Q: The target is a protein serine/threonine phosphatase from Herpetosiphonaceae.

Target sequence: MRLNWSAQTRSKYGQSVSGDGYAVIESQNSILIAVIDGLGGGAEAAKPTKLALEELHQHATRPLKELIERCHKALHGTRGAVIGLLRLEFDHLRASYIGVGNIGIHVISDRVIKPISKNGILGHNQLPSLLEMTYTFNLGDIFVLYSDGISTRMITDSALHHAIENPEALAISLMERYGKTTDDVTILIAQTQ

Starting minibinder: MTENMTVEEKILFLYNLLDEVQGGENESAEAFMKANGITLEDFKARSEEIVRLYQKSQETGDDSYLKQIKKAFADLIQKVLGQ

In silico complex, binder last:
Amino acid sequence: MRLNWSAQTRSKYGQSVSGDGYAVIESQNSILIAVIDGLGGGAEAAKPTKLALEELHQHATRPLKELIERCHKALHGTRGAVIGLLRLEFDHLRASYIGVGNIGIHVISDRVIKPISKNGILGHNQLPSLLEMTYTFNLGDIFVLYSDGISTRMITDSALHHAIENPEALAISLMERYGKTTDDVTILIAQTQ
Amino acid sequence: MTENMTVEEKILFLYNLLDEVQGGENESAEAFMKANGITLEDFKARSEEIVRLYQKSQETGDDSYLKQIKKAFADLIQKVLGQ
Repeated sequence: MRLNWSAQTRSKYGQSVSGDGYAVIESQNSILIAVIDGLGGGAEAAKPTKLALEELHQHATRPLKELIERCHKALHGTRGAVIGLLRLEFDHLRASYIGVGNIGIHVISDRVIKPISKNGILGHNQLPSLLEMTYTFNLGDIFVLYSDGISTRMITDSALHHAIENPEALAISLMERYGKTTDDVTILIAQTQ
Repeated sequence: MTENMTVEEKILFLYNLLDEVQGGENESAEAFMKANGITLEDFKARSEEIVRLYQKSQETGDDSYLKQIKKAFADLIQKVLGQ
């Protein structure tokens, strides 16, 4: 299909429930990709993540800023969450990204695609000014989204610079090598095709 | 203002400052903006222009966009913070 991808998630040591989550939602001309890190511990962290994912699934084709606004409203009264929200549009090969908080994004491409995330927490206080960044991408480009449970050294791993034949095996391997046991960990690897 | 800020840091600084002004949490910036005739709408538009220049510098590899960002940032900060 248009995307060859895998996501791996793992709860931190001593907990059976992760506060992290992800989505890959295909629509007719686009794919919406998200990694979400719910704040708090255990079930308290899972609640904002679940609510955010519900908004994304229900409204997947809405503008990214509107999706963030909807998540922010839906998460009111929870511990909140941080999010990396990416849309890939295949008609024009356009990647649009909004990050709120510290979800990492790394793009392997012949183009320079280095979106900036702004600090903030969804569900708390006033919604911060949203920084939406938009790029042209190439087919074959690799998008990696990850929670702060992954060491940033992961982005220098040579395995990310080769054709990805098995994203699941790669995501598992990177999680084993770079995932911190003291945090919930999520890594999503997506190659466009 | 620090001359050693990366472009990414400059952009984040502008968007954090915009939040403070919109939230009424930076009376000094509000006063400078009023004195210099800069509205919140103007501040937002200038910040968005800097983001566009950054994206163009990434897409083209042309360092002239980085120089334009440095000038646009300095001009905006002078009008908003008096620096």

A: Every structure and effect on binding described here is computed, not measured in an experiment.

Q: What happens with I11→A + N16→D + Q55→E + E59→S in the binder?

A: In helix 1, I11 rests against target I116 and L131, and N16 hydrogen-bonds to target K118. In helix 3, Q55 touches target M133 and bonds to the T134 backbone, while E59 grazes target T134 to T136. The step is predicted to impair binding greatly, with no reliable pose. Shrinking I11 may cost hydrophobic contact, but the changes cannot be judged separately.

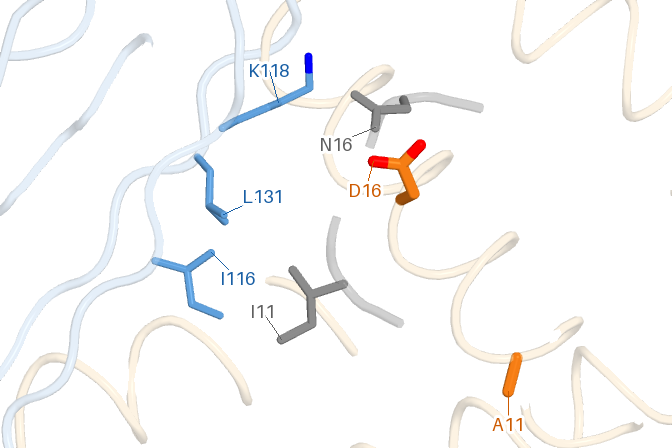
Binder N16→D + I11→A, with old side chains gray, new ones orange, and target I116, K118 and L131 blue. These views use one predicted model apiece and draw its polar contacts as dashes; the text goes by what most predictions agree on, which may be fewer bonds.

Q: What about I11→L + Y15→F?

A: Binder Y15 lies against target K118 and L131, sharing the latter with binder I11. This pair is predicted to impair binding severely, and the binder's placement becomes uncertain. Both changes are conservative, so the starting interface may be sensitive to side-chain branching or to losing the hydroxyl.

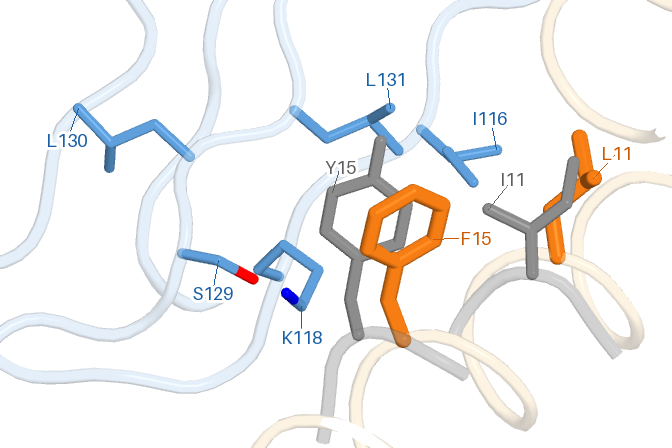
Binder Y15→F + I11→L with target I116, K118 and S129 to L131.

Q: How does L18→A + D19→S + Y54→A + Q58→M fare?

A: Binder L18 only brushes target S129, whereas D19 forms a salt bridge with target K118, touches P128 and hydrogen-bonds to S129. Binder Y54 covers target I116 and M133, and Q58 touches target V112 and bonds to Y135 and the K114 backbone. Replacing them is predicted to impair binding sharply. No dependable complex emerges, perhaps because a charge pair and aromatic packing disappear together.

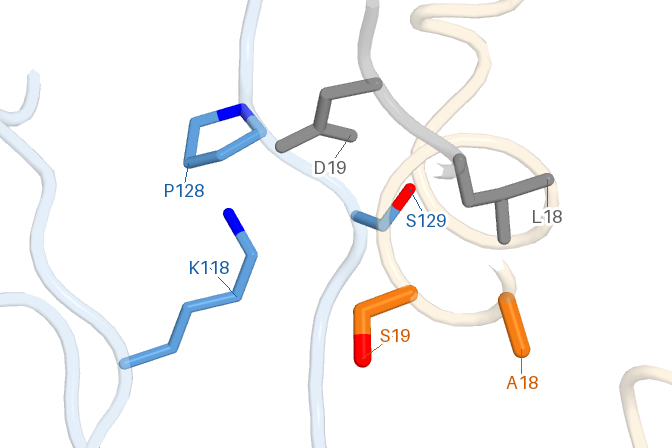
Binder D19→S + L18→A with target K118, P128 and S129.

Q: And I11→M + L12→M?

A: Both original residues press on target I116, with I11 also reaching target L131 and L12 target K118. The methionines are predicted to impair binding greatly and give no trustworthy pose. They are hydrophobic too, but their longer, flexible chains may fit less snugly.

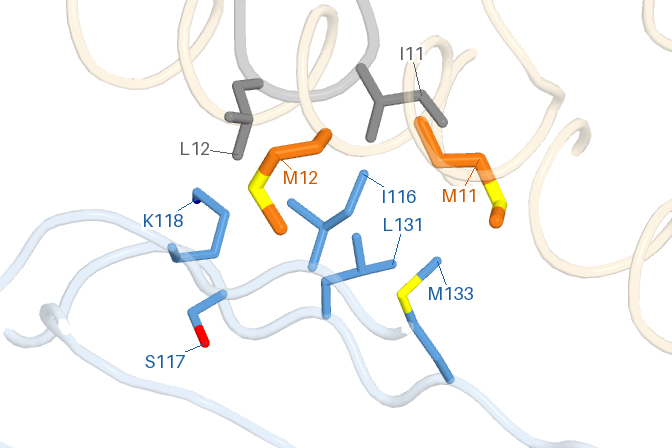
Binder L12→M + I11→M with target I116 to K118, L131 and M133.

Q: What does N16→W + Q58→F do?

A: Binder N16 hydrogen-bonds to target K118, and Q58 to target Y135 and the K114 backbone. The step is predicted to impair binding heavily, leaving the pose unresolved. Bulky rings probably cannot reproduce the bonds these amides make.

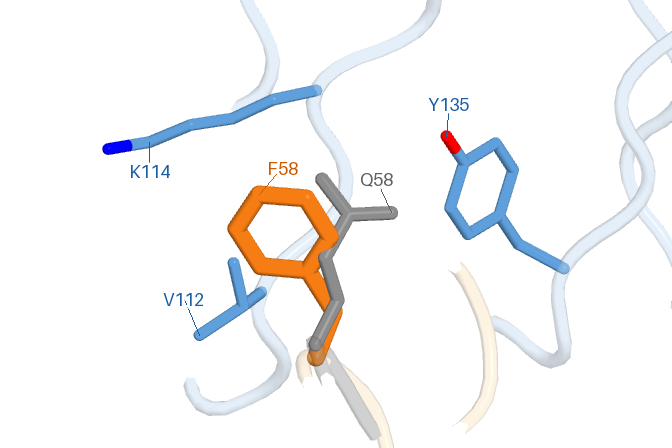
Binder Q58→F with target V112, K114 and Y135.

Q: What comes of L18→M + D19→V?

A: Binder L18 is marginal, while D19 engages target K118, P128 and S129. Together the changes are predicted to impair binding greatly, and no clear placement results. Valine can form neither the salt bridge nor side-chain hydrogen bonds, making the loss of D19 the likelier cause.

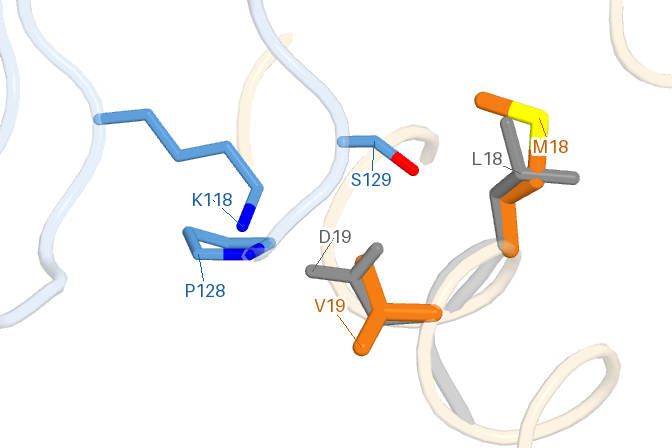
Binder D19→V + L18→M with target K118, P128 and S129.

Q: How about N16→D + Q22→E + E30→M + F32→R?

A: Binder N16 and Q22 hydrogen-bond to target K118 and S129 respectively; E30 and F32, in helix 2, have no lasting target contact. This set is predicted to impair binding. Binder D16 gains a salt bridge with target K118, but E22 only skims target S129, and binder Q58 loses its hold on target Y135. Those losses may outweigh the new charge pair, or the helix 2 changes may disturb the fold.

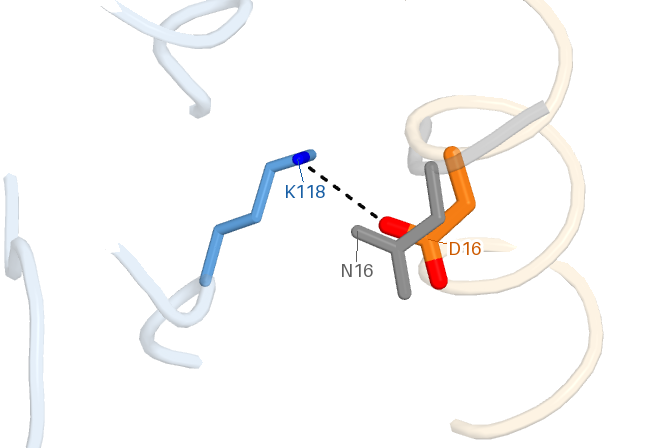
Binder N16→D with target K118.

Q: What is the effect of L12→Y + Q55→L?

A: Binder L12 sits against target I116 and K118, and Q55 meets target M133 and the T134 backbone. The pair is predicted to impair binding severely, without a reliable pose. Tyrosine may crowd its site, and leucine's side chain cannot hydrogen-bond to the target strand.

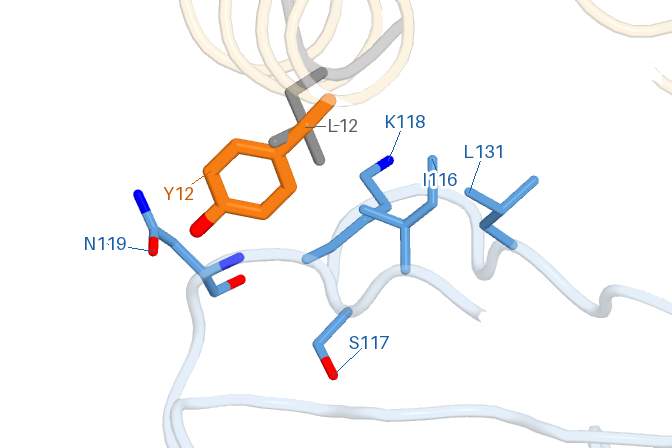
Binder L12→Y with target I116 to N119 and L131.

Q: And L12→Q + V51→D?

A: Binder L12 contacts target I116 and K118, while V51, in helix 3, leans on target L131 and M133. These changes are predicted to impair binding greatly. The binder finds no convincing position, plausibly because burying polar groups against a hydrophobic patch is costly.

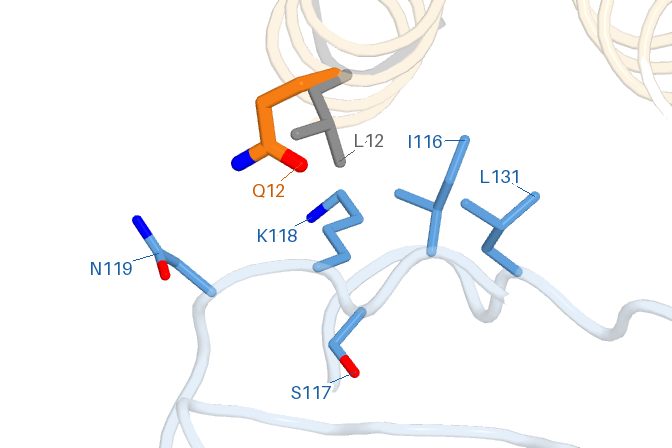
Binder L12→Q with target I116 to N119 and L131.

Q: Where does Y15→F + Q22→R + E25→N + K70→V lead?

A: Binder Y15 touches target K118 and L131, and Q22 bonds to target S129. Neither E25, in a binder loop, nor K70, in helix 4, consistently meets the target. The combination is predicted to impair binding sharply. With no dependable pose, contacts cannot tell which change is responsible.

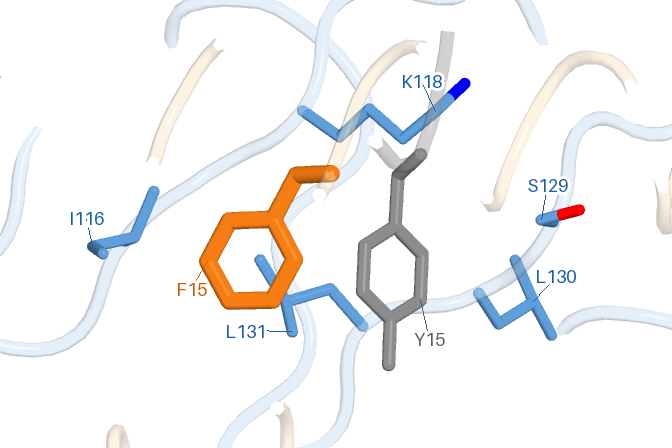
Binder Y15→F with target I116, K118 and S129 to L131.

Q: What about E8→D + L12→T + Y15→L + Y54→H?

A: Binder E8, L12 and Y54 gather around target I116, and Y15 covers target K118 and L131. This step is predicted to impair binding greatly, leaving the complex ill defined. Every replacement is smaller, so packing probably thins. The starting design remains the running best.

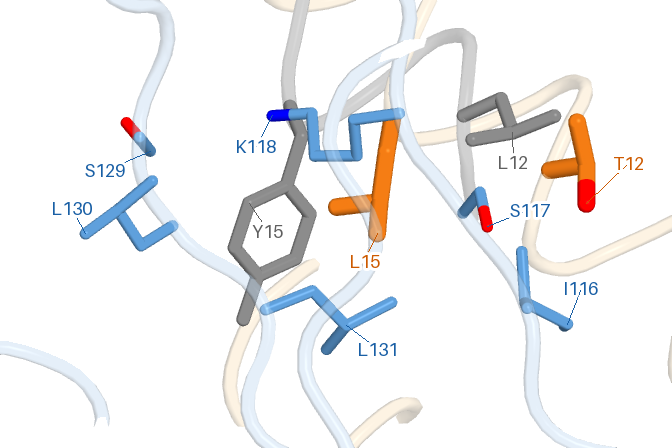
Binder Y15→L + L12→T with target I116 to K118 and S129 to L131.

Q: How does Q55→N + E59→I turn out?

A: Binder Q55 contacts target M133 and the T134 backbone, while E59 hardly reaches target T134 to T136. The pair is predicted to improve binding and becomes the running best. Binder N55 hydrogen-bonds to the backbones of target E132 and T134 while still touching M133. Binder I59 nestles against target R94 and T134, and its backbone bonds to target T136.

Elsewhere, binder Y54 gains packing and a hydrogen bond with target Y135, and Y15 reaches target L130. Binder I11 and Y54 leave target I116, and N16 loses its bond to target K118. The shorter amide and branched hydrophobic residue may seat helix 3 better along the target strand, though neither earns the credit alone.

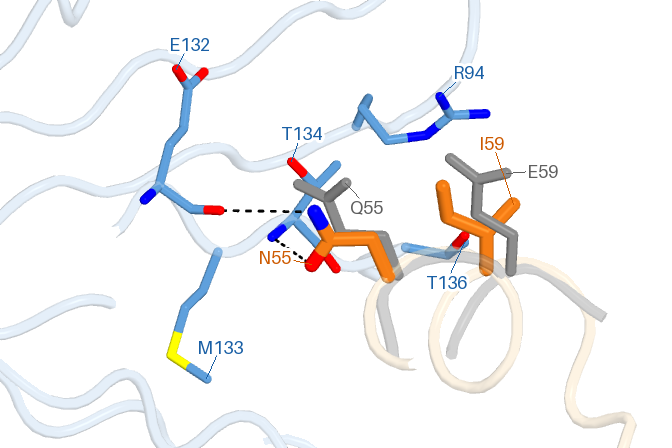
Binder Q55→N + E59→I with target R94, E132 to T134 and T136.

Q: With those carried forward, what does Y15→F + E25→L do?

A: Binder Y15 now spans target K118 and S129 to L131, while E25 has no regular target partner. The step is predicted to impair binding severely, and the pose becomes unreliable. The missing hydroxyl or a hydrophobic residue in the loop could be responsible.

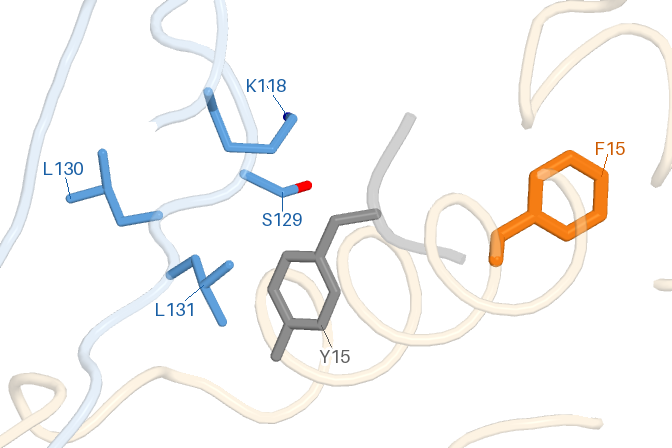
Binder Y15→F with target K118 and S129 to L131.

Q: And Y15→H + D19→R?

A: Binder Y15 covers that same patch, and D19 pairs with target K118 and bonds to S129. Changing both is predicted to impair binding greatly, with no settled pose. Arginine probably repels the target lysine, and histidine offers less hydrophobic surface.

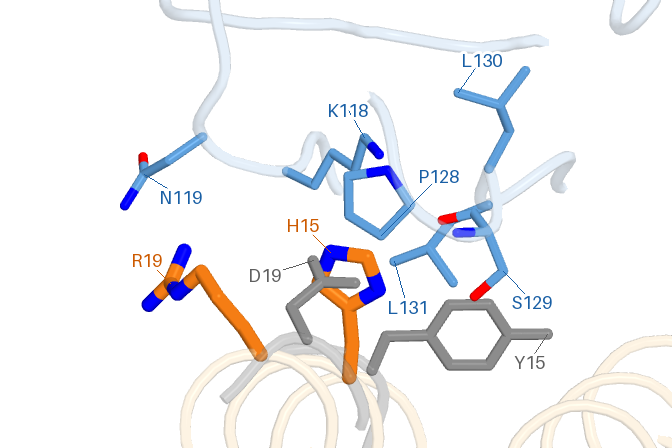
Binder Y15→H + D19→R with target K118, N119 and P128 to L131.

Q: What happens with Q22→R + E27→Q?

A: Binder Q22 now only grazes target Q126 and S129, and E27, in helix 2, makes no sustained contact. Binding is predicted to stay about the same, so neither change is kept. Binder R22 lies against target Q126 and bonds to the L127 backbone, and binder N16 regains its bond to target K118. The cost of ordering a flexible arginine may offset these gains.

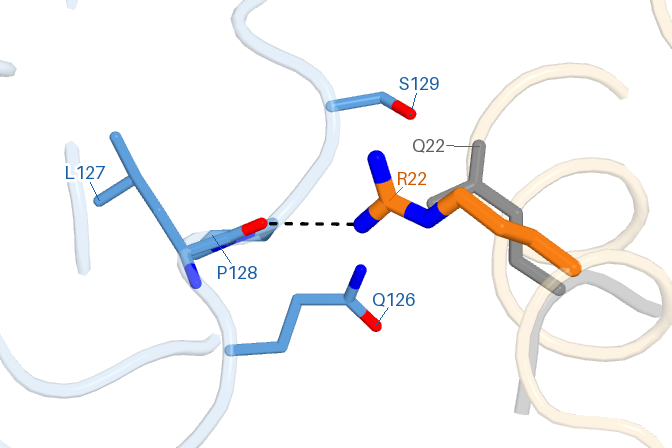
Binder Q22→R with target Q126 to S129.

Q: How about I11→L + Y15→F + F32→T + R52→A?

A: Binder I11 touches target L131, and Y15 meets target K118 and S129 to L131; neither F32 nor helix 3's R52 holds a target contact. This step is predicted to improve binding, and all its changes enter the running best. Binder L11 and F15 keep those partners, the F15 backbone bonds to target S129, and binder E48 gains a salt bridge with target K65.

Removing R52 might free E48, a helical turn away, to make that bridge. Since I11→L + Y15→F is predicted to impair binding severely in the starting design, its effect appears to depend on the accompanying changes, the inherited N55 and I59, or both.

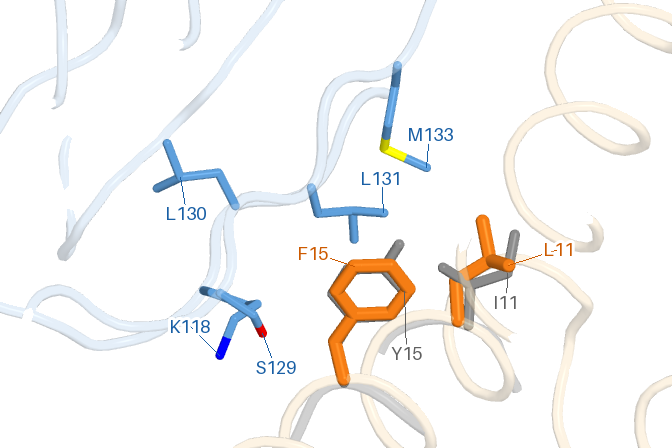
Binder Y15→F + I11→L with target K118, S129 to L131 and M133.

Q: What does N4→G + K79→L do?

A: Binder N4, in a loop, and K79, in helix 4, have no persistent contact with the target. Predicted binding is essentially unchanged, and the running best stays. The replacements do not engage the target either, which likely explains the result.

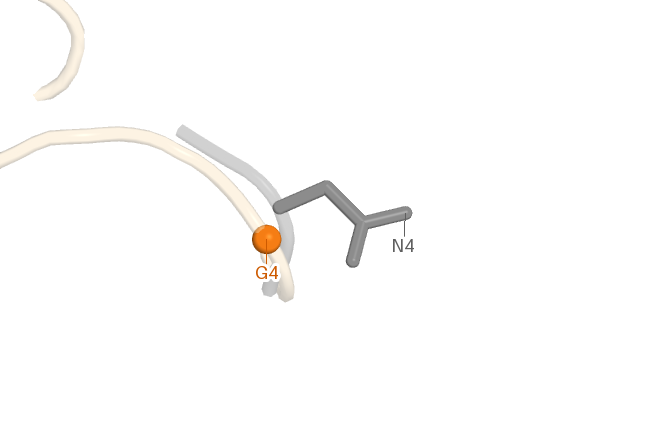
Binder N4→G, with no target residue near enough to draw.

Q: Which design is best overall?

A: It carries I11→L + Y15→F + F32→T + R52→A + Q55→N + E59→I. Together these are predicted to improve binding greatly over the start, with a confidently modelled interface.

Final sequence: MTENMTVEEKLLFLFNLLDEVQGGENESAEATMKANGITLEDFKARSEEIVALYNKSQITGDDSYLKQIKKAFADLIQKVLGQ

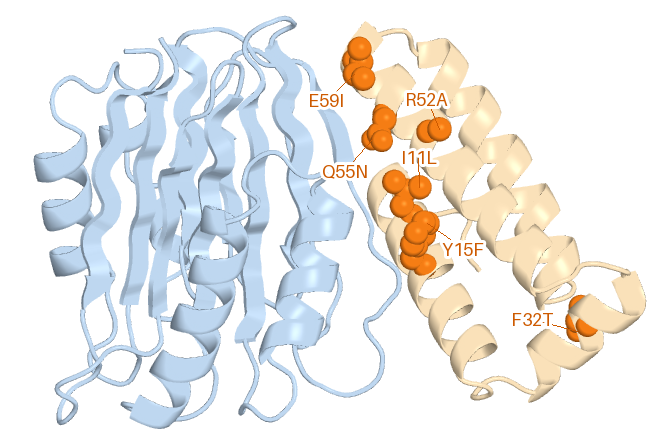
The whole final complex, with the target pale blue, the binder pale orange and side chains that differ from the start as orange spheres.

Q: What does this target want from a binder?

A: The predictions favor a hydrophobic center flanked by well-placed polar groups. On binder helix 1, that means branched aliphatic residues at 11 and 12 and a tyrosine or phenylalanine ring at 15, covering target I116, K118 and L131, with E8 also resting on target I116. Aspartate at 19 ties target K118 and S129 to the binder, supported by asparagine at 16.

On binder helix 3, they favor glutamate at 48 for target K65, valine at 51 for target L131, and tyrosine at 54 with glutamine at 58 around target Y135. A short amide at 55 bonds to the target backbone, alongside a branched hydrophobic residue at 59 against target R94 and T134.

They disfavor combinations that remove the acid at 19, make 12 or 51 polar, shrink the central side chains or trade the amides at 16, 55 and 58 for hydrophobic groups. No change is tested alone, so these preferences are inferences, and even conservative swaps at 11 and 15 need judging within the whole design.